# Mutating a minibinder against ParB

The target is the chromosome partitioning protein ParB from a Phycisphaerae bacterium.

Target sequence: MAIARKFGELVYKWHVPGLLAAAEGLPVRETSTARFNLDVDAWFGEACSPTIANVVGHMRRIQAADLQCPILLSAEGHVFDGLHRLARCRLEGIETIAYQQFQTNPEPFEIISFEDFRKAKPLIAATLAWMEEHLL

Starting binder sequence: MSKKFQKLLKKFYKELKKFYKRYVKKGGKPYTKKFIEDLKKENPELMKELEKEFGDSAVEIIFLALELIER

This is the structural model for those sequences.
């Protein structure tokens, strides 16, 4: 899974397994869940509409989120990994969460225009679905 | 999805899996720019085919395939 962050007309992309590997050995700390703004457009957009089925899928991931697994923050405090864990905390009224944070962000694997990012999403999704169905 | 494209994906997955296993065995870190550079040196023709089909998204496709390989 990739995480994308838009800066002006550019999109920086990191691969979450790579971020998790780079985070090994970072100290685990606790912070207030209230610091995180969850009033954001995540998971949905032109490539993934908030259909009933897609919303149910994210609800299952929220309910199954492992709160013992630290969330991962960028140097700036942005959430690299753990939005479903944070959503679960909000749903259940949980006030603290474990986290790790980079002092310096790892290099993104790609920086592309927002236009090219938007065009690529349907092809990437279709390719992954086909590979999961036919190559495992 | 065309049959030609499906054949590319099969070839890609098989070759990526072989390279990945050698790379990790030697202590390399797969989700990195260096992995992509080393893959390109090992199999430049595969990288050209991926770039033709996926453009700037070729690297993301590679990393997604690595996730499948690790399952």
């Amino acid at each position: 899974m990739a995480i994308a962050r838009k800066f002006g007309e550019l999109v920086y992309k990191w691969h979450v397994p790579g971020l998790l590997a780079a985070a090994e050995g970072l100290p685990v700390r606790e912070t207030s869940t209230a610091r995180f703004n969850l009033d954001v457009d995540a998971w949905f957009g032109e490539a993934c509409s908030p259909t009933i089925a897609n919303v149910v899928g994210h609800m299952r991931r929220i309910q199954a989120a492992d709160l013992q697994c630290p969330i991962l923050l960028s140097a700036e405090g942005h959430v690299f990994d753990g939005l479903h864990r944070l959503a679960r905390c909000r749903l259940e009224g949980i006030e603290t969460i474990a986290y790790q944070q980079f002092q310096t962000n790892p290099e993104p694997f790609e920086i592309i225009s927002f236009e090219d990012f938007r065009k690529a999403k349907p092809l990437i999704a279709a390719t992954l679905a086909w590979m999961e169905e036919h190559l495992l | 999805m065309s049959k030609k494209f499906q054949k590319l994906l099969k070839k890609f997955y098989k070759e990526l899996k072989k390279f990945y296993k050698r790379y990790v065995k030697k202590g390399g870190k797969p989700y990195t720019k260096k992995f992509i550079e080393d893959l390109k040196k090992e199999n430049p023709e595969l990288m050209k085919e991926l770039e033709k089909e996926f453009g700037d998204s070729a690297v993301e496709i590679i990393f997604l395939a690595l996730e499948l390989i690790e399952r």

All structures and changes in binding described here are computed predictions, not measurements.

## 1. Binder position 67

With glutamine in place of Glu67, the binder's hold on the target is predicted to loosen. Glu67, in the binder's fourth helix, hydrogen-bonds to the target's Met1 backbone and His15, and lies against Pro17. The variant cannot be placed reliably on the target. Glutamine keeps the length but drops the charge, which suggests that the carboxylate matters here. The starting design remains the current lead.

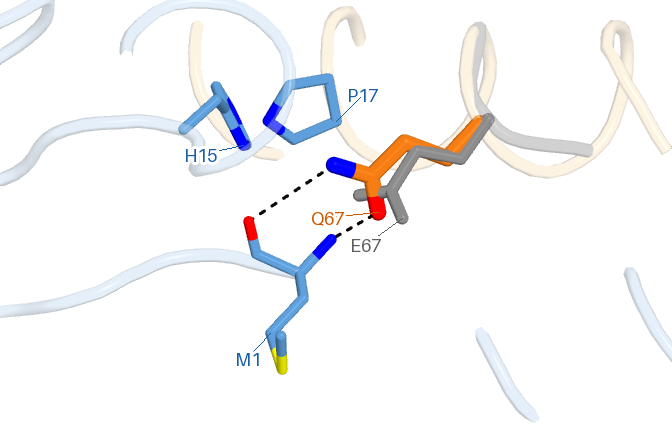
Glutamine in place of Glu67 near target Met1, His15 and Pro17, with the old side chain gray, the new one orange and target residues blue. In every panel, a dashed line is a polar contact in that particular model; only those that persist from model to model count as bonds in the text.

## 2. Binder position 67

In silico, histidine in place of Glu67 should lower affinity for the target. Again the position of the binder is uncertain. Histidine can form hydrogen bonds, but like glutamine it lacks a negative charge, and its ring may be unable to meet the target's Met1 backbone as glutamate does. Glu67 stays.

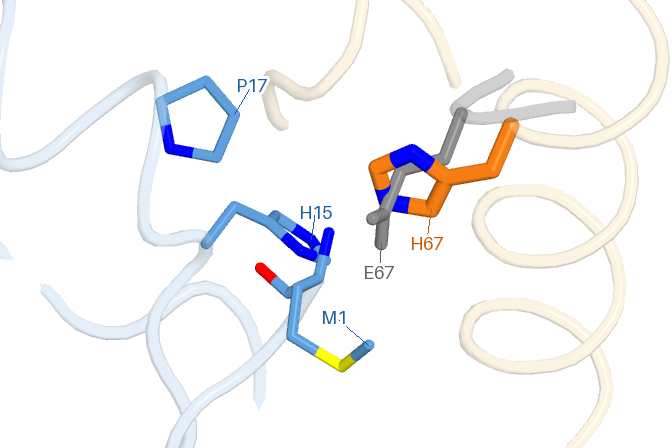
Histidine in place of Glu67, with target Met1, His15 and Pro17.

## 3. Binder position 31

With asparagine installed in place of Tyr31, the variant is expected to be an inferior binder. Tyr31 extends from a binder loop to cover the target's His15, Pro17 and Gly18. No dependable complex emerges for the variant. Flat rings sit well against histidine and proline, and a small amide probably cannot replace that surface. The mutation is dropped.

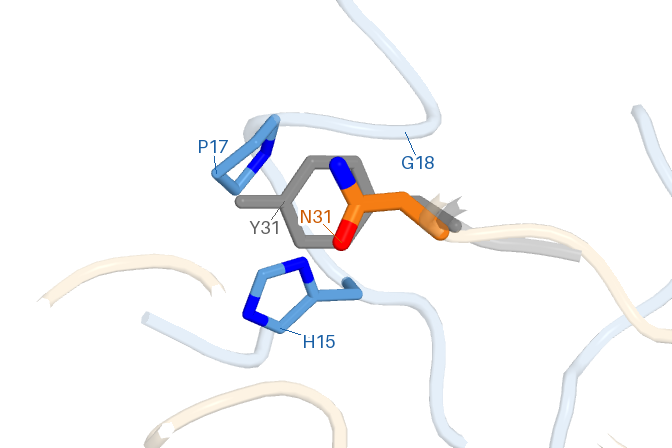
Asparagine in place of Tyr31, laid onto the earlier design's pose, with target His15, Pro17 and Gly18.

## 4. Binder position 65

With leucine in place of Ala65, the modelled hold on the target is about the same. Alanine, in the fourth helix, only grazes the target's Met131, while leucine rests against it. The binder's Ile61 also gains Met131, and its Leu68 gains target Leu135. However, binder Leu9, Phe12 and Ile61 lose touch with target Thr127, Met131 and Ile124, respectively. The extra bulk seems to redistribute contact without improving it, so Ala65 stays.

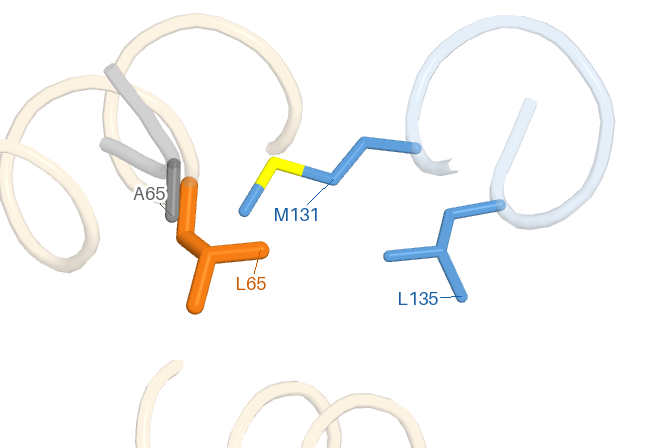
Leucine in place of Ala65, with target Met131 and Leu135.

## 5. Binder position 60

In silico, tyrosine in place of Glu60 should reduce affinity. This fourth-helix glutamate forms a salt bridge with the target's Lys13 and touches Phe109 and Ile124, although it also sits near the like-charged Glu110. The variant has no trustworthy binding arrangement. Tyrosine removes the possible repulsion, but losing the salt bridge probably costs more. The current lead is unchanged.

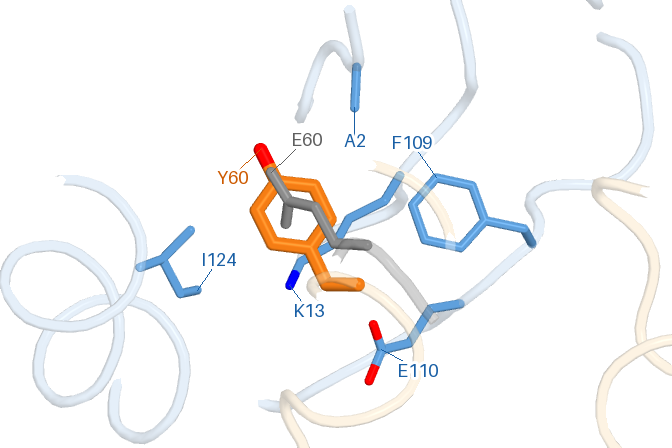
Tyrosine in place of Glu60, with target residues including Lys13, Phe109, Glu110 and Ile124.

## 6. Binder position 57

With asparagine installed in place of Ser57, the variant is predicted to be a poorer binder. Serine sits early in the fourth helix, against the target's Ile124. With asparagine, the placement of the binder becomes doubtful. A larger polar group may fit badly beside this hydrophobic neighbor, and Ser57 is retained.

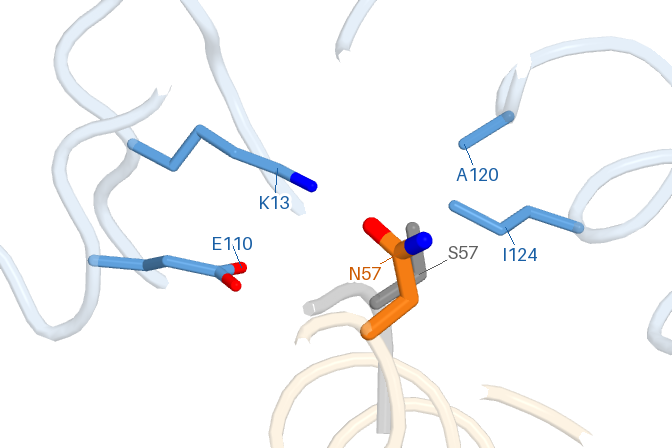
Asparagine in place of Ser57, with target Lys13, Glu110, Ala120 and Ile124.

## 7. Binder position 60

With arginine in place of Glu60, the binder's predicted grip slackens. Reversing the charge could attract the target's Glu110, but it also sets a positive group near the target's Lys13, the former salt-bridge partner. No convincing complex results. Together with the tyrosine variant, this suggests that pairing with Lys13 matters more than relieving the repulsion from Glu110. Glu60 stays.

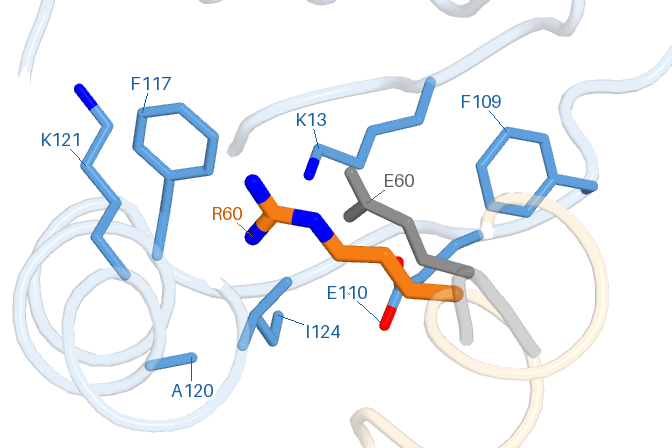
Arginine in place of Glu60, with target residues including Lys13, Phe109, Glu110 and Ile124.

## 8. Binder position 68

In silico, aspartate in place of Leu68 should weaken binding. Near the end of the fourth helix, leucine nestles among the target's Leu128, Met131, Glu132 and Leu136. The variant cannot be positioned with any certainty. Aspartate brings a charge to a mostly oily patch and close to another acid, both likely penalties. It is not kept.

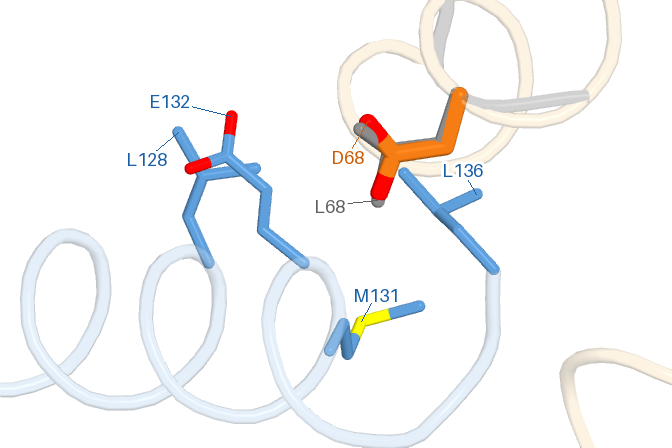
Aspartate in place of Leu68, laid onto the earlier design's pose, with target Leu128, Met131, Glu132 and Leu136.

## 9. Binder position 31

With leucine installed in place of Tyr31, the binder is expected to be weaker. As with asparagine, there is no reliable picture of the complex. Hydrophobicity alone apparently does not suit the target's His15 and Pro17, and both replacements lack tyrosine's flat ring. The current lead keeps Tyr31.

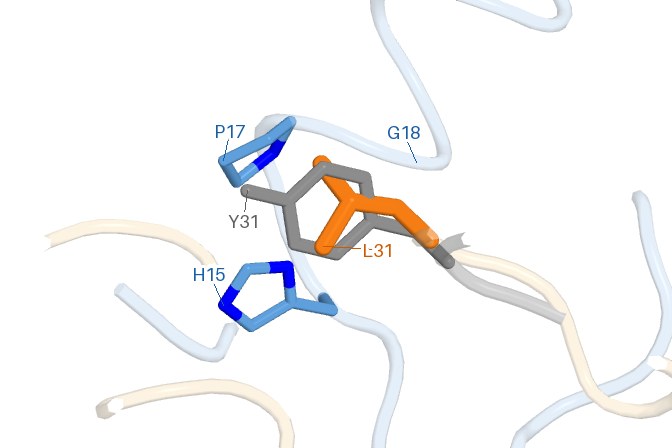
Leucine in place of Tyr31, laid onto the earlier design's pose, with target His15, Pro17 and Gly18.

## 10. Binder position 68

With glutamine in place of Leu68, the computed hold on the target loosens. Glutamine is uncharged and longer than aspartate, yet it too leaves the binder's placement unresolved. The shared problem is probably polarity, since the target's Leu128, Met131 and Leu136 offer a greasy surface better matched by leucine. Leu68 stays.

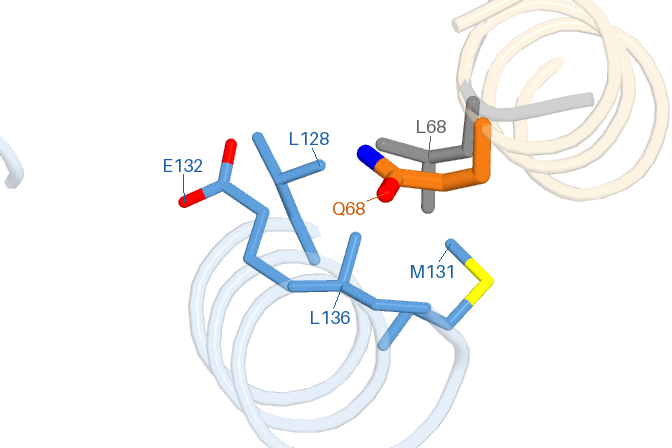
Glutamine in place of Leu68, with target Leu128, Met131, Glu132 and Leu136.

## 11. Binder position 43

In silico, glutamine in place of Asn43 should leave affinity about the same. Neither side chain makes lasting contact with the target from this binder loop. Elsewhere, the binder's Glu67 slips away from target Pro17, with little apparent cost. A conservative mutation away from the interface has little to offer, and it is not carried forward.

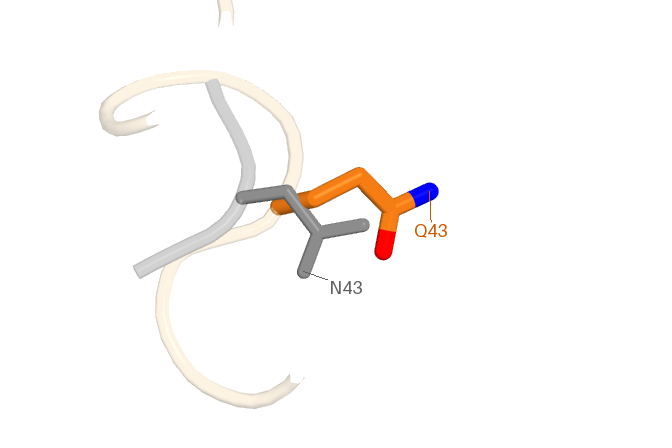
Glutamine in place of Asn43, with no target residue close enough to be drawn.

## 12. Binder position 9

With phenylalanine installed in place of Leu9, the variant is predicted to be a superior binder. Leucine, in the first helix, touches the target's Thr127 and Trp130. Phenylalanine gives up Thr127, keeps Trp130 and reaches Met131 and Leu135. The broad ring probably covers this hydrophobic face of the target more fully, enough to outweigh binder Phe12 losing target Met131 and binder Leu68 losing target Leu128. This variant becomes the current lead.

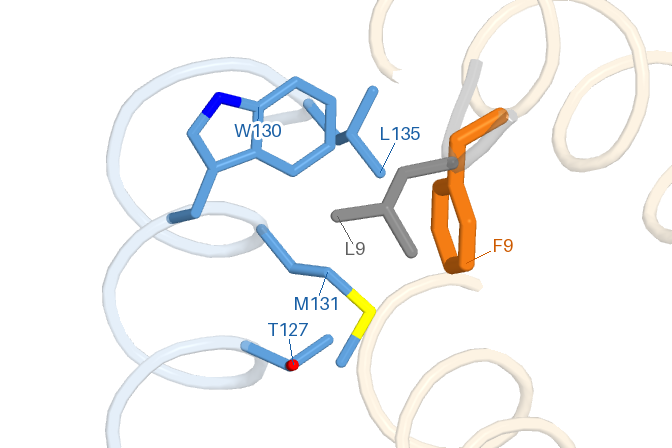
Phenylalanine in place of Leu9, with target Thr127, Trp130, Met131 and Leu135.

## 13. Binder position 56

With tyrosine in place of Asp56, the predicted hold is essentially unchanged from that of the current lead. Aspartate, in the loop before the fourth helix, only brushes the target's Glu110. Tyrosine lies against target Ile112 and Asp116, and the binder's Lys33 picks up target Glu107. The added contacts do not explain why the prediction hardly moves. The current lead keeps Phe9 and Asp56.

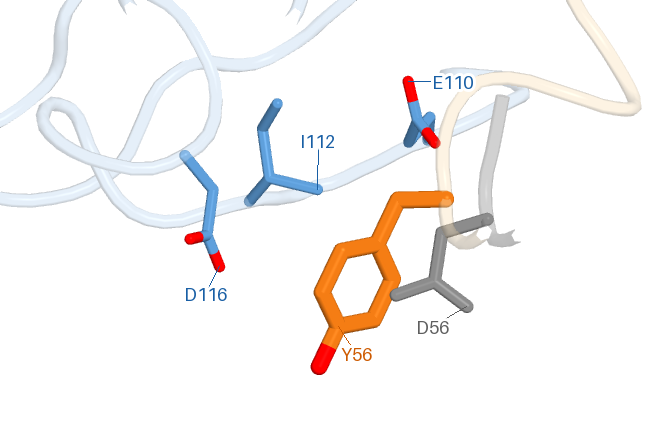
Tyrosine in place of Asp56, with target Glu110, Ile112 and Asp116.

## 14. Binder position 54

In silico, valine in place of Phe54 should lower affinity. From the third helix, phenylalanine spans the target's Leu123 and Thr127, whereas valine reaches only Leu123. The binder's Met1 and Phe5 now meet Thr127, but binder Tyr31 loses target Gly18 and binder Ile61 loses target Ile124. The reach of the ring appears to matter, and the mutation is set aside.

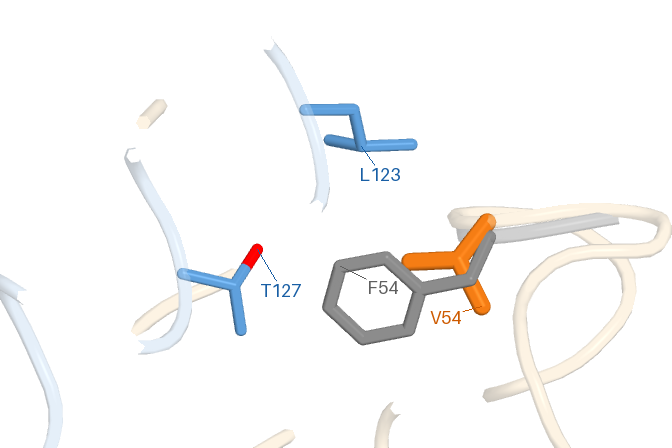
Valine in place of Phe54, with target Leu123 and Thr127.

## 15. Binder position 57

With isoleucine installed in place of Ser57, the variant is expected to bind less well. Isoleucine keeps the contact with target Ile124 and adds Leu123. However, binder Asp56 now lies near the like-charged target Asp116, while binder Tyr31 and Glu67 lose target Gly18 and Pro17, respectively. As with asparagine, a bigger side chain may push the binder out of its preferred position. Ser57 remains.

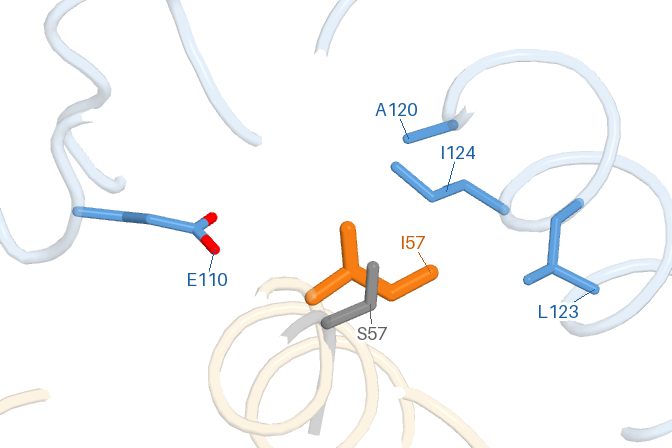
Isoleucine in place of Ser57, with target Glu110, Ala120, Leu123 and Ile124.

## 16. Binder position 54

With tyrosine in place of Phe54, the modelled hold on the target tightens. The ring still spans the target's Leu123 and Thr127, and the added hydroxyl allows a hydrogen bond to Thr127. The binder's Phe9 also comes into contact with that threonine. Tyrosine seems to preserve the coverage that valine loses while satisfying a polar group on a largely hydrophobic surface. This variant, with Phe9 and Tyr54, becomes the current lead.

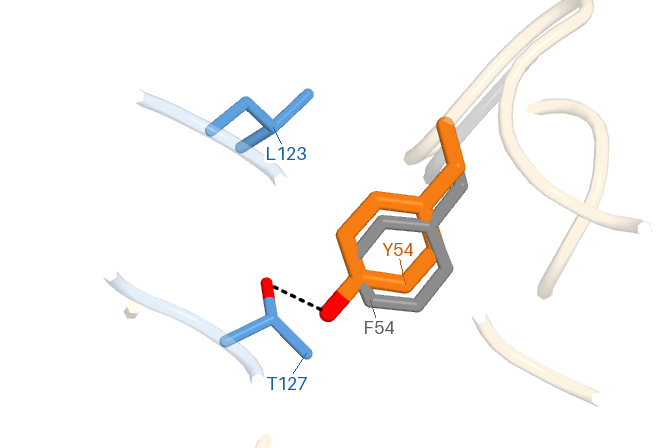
Tyrosine in place of Phe54, with target Leu123 and Thr127.

## 17. Binder position 57

In silico, glycine in place of Ser57 should lower affinity sharply. The variant yields no credible complex. Glycine removes the side chain that meets the target's Ile124 and may also destabilize the start of the fourth helix. With both larger and smaller replacements predicted to do worse, serine appears closely matched to this spot, and it stays.

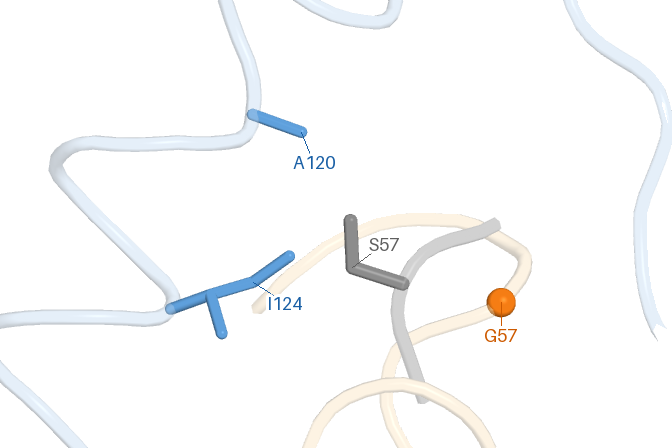
Glycine in place of Ser57, laid onto the earlier design's pose, with target Ala120 and Ile124.

## 18. Binder position 65

With isoleucine installed in place of Ala65, the variant is predicted to be a far inferior binder. Alanine makes only glancing contact with the target's Met131, and the variant cannot be placed dependably. Isoleucine branches close to the backbone and may crowd the helix where leucine does not. However, leucine was tried before Phe9 and Tyr54 were present, so the surroundings could also be responsible. Ala65 is kept.

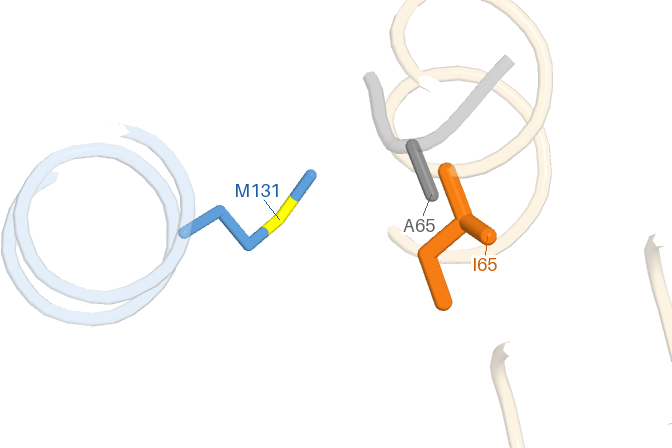
Isoleucine in place of Ala65, with target Met131.

## 19. Binder position 31

With histidine in place of Tyr31, the binder's predicted hold tightens greatly. Histidine gives up the target's Gly18 but stays against His15 and Pro17, and it forms a hydrogen bond to His15. The binder's Glu67 loses its own hydrogen bond to that residue, while binder Lys33 gains contact with target Phe109. Unlike asparagine and leucine, histidine retains a flat ring, and its ring nitrogens are probably better placed for bonding than tyrosine's hydroxyl. This variant becomes the current lead.

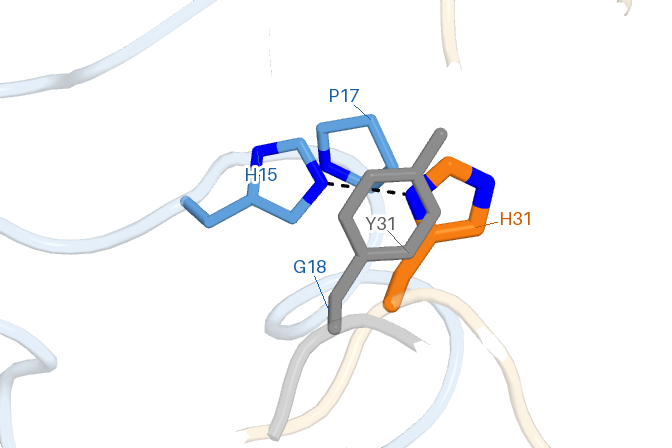
Histidine in place of Tyr31, with target His15, Pro17 and Gly18.

## The final design

The best design overall carries phenylalanine in place of Leu9, histidine in place of Tyr31 and tyrosine in place of Phe54. It is predicted to bind far better than the starting design, and its interface is modelled with confidence.

Final binder sequence: MSKKFQKLFKKFYKELKKFYKRYVKKGGKPHTKKFIEDLKKENPELMKELEKEYGDSAVEIIFLALELIER

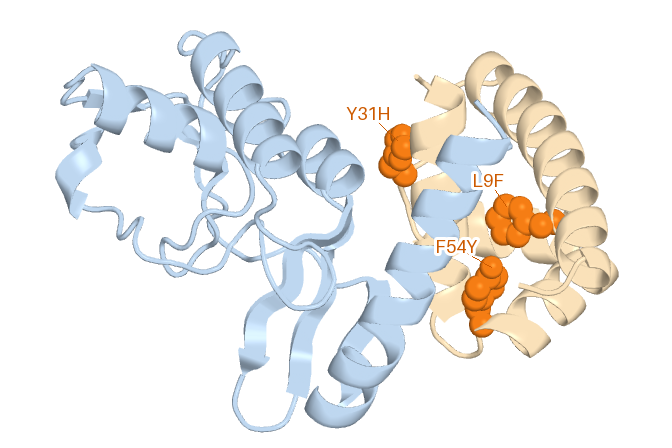
The whole final complex, with the target pale blue, the binder pale orange and the side chains that differ from the start as orange spheres.

## What this target wants from a binder

Along the target's helical surface from Leu123 to Met131, and onward to Leu135 and Leu136, the predictions favor hydrophobic coverage. That means phenylalanine at binder position 9, leucine at 68, and a ring at 54, preferably tyrosine with its hydrogen bond to target Thr127. Binder Ile61 also lies on this surface, though it was never varied.

Around the target's Met1, Lys13, His15 and Pro17, the predictions favor well-placed polar groups. Binder position 31 does best with histidine, which offers both a ring and a hydrogen bond. Glutamate is preferred at 60, for the salt bridge to target Lys13, and at 67, for the hydrogen bond to the target's Met1 backbone.

The predictions argue against replacing those glutamates with neutral or positive residues, putting polar groups at 68, removing the rings at 31 and 54, or placing isoleucine at 65. Serine is the favored residue among those tried at 57. Extra contact alone is not enough, since larger side chains at 56, 57 and 65 touch more of the target without any predicted gain in affinity.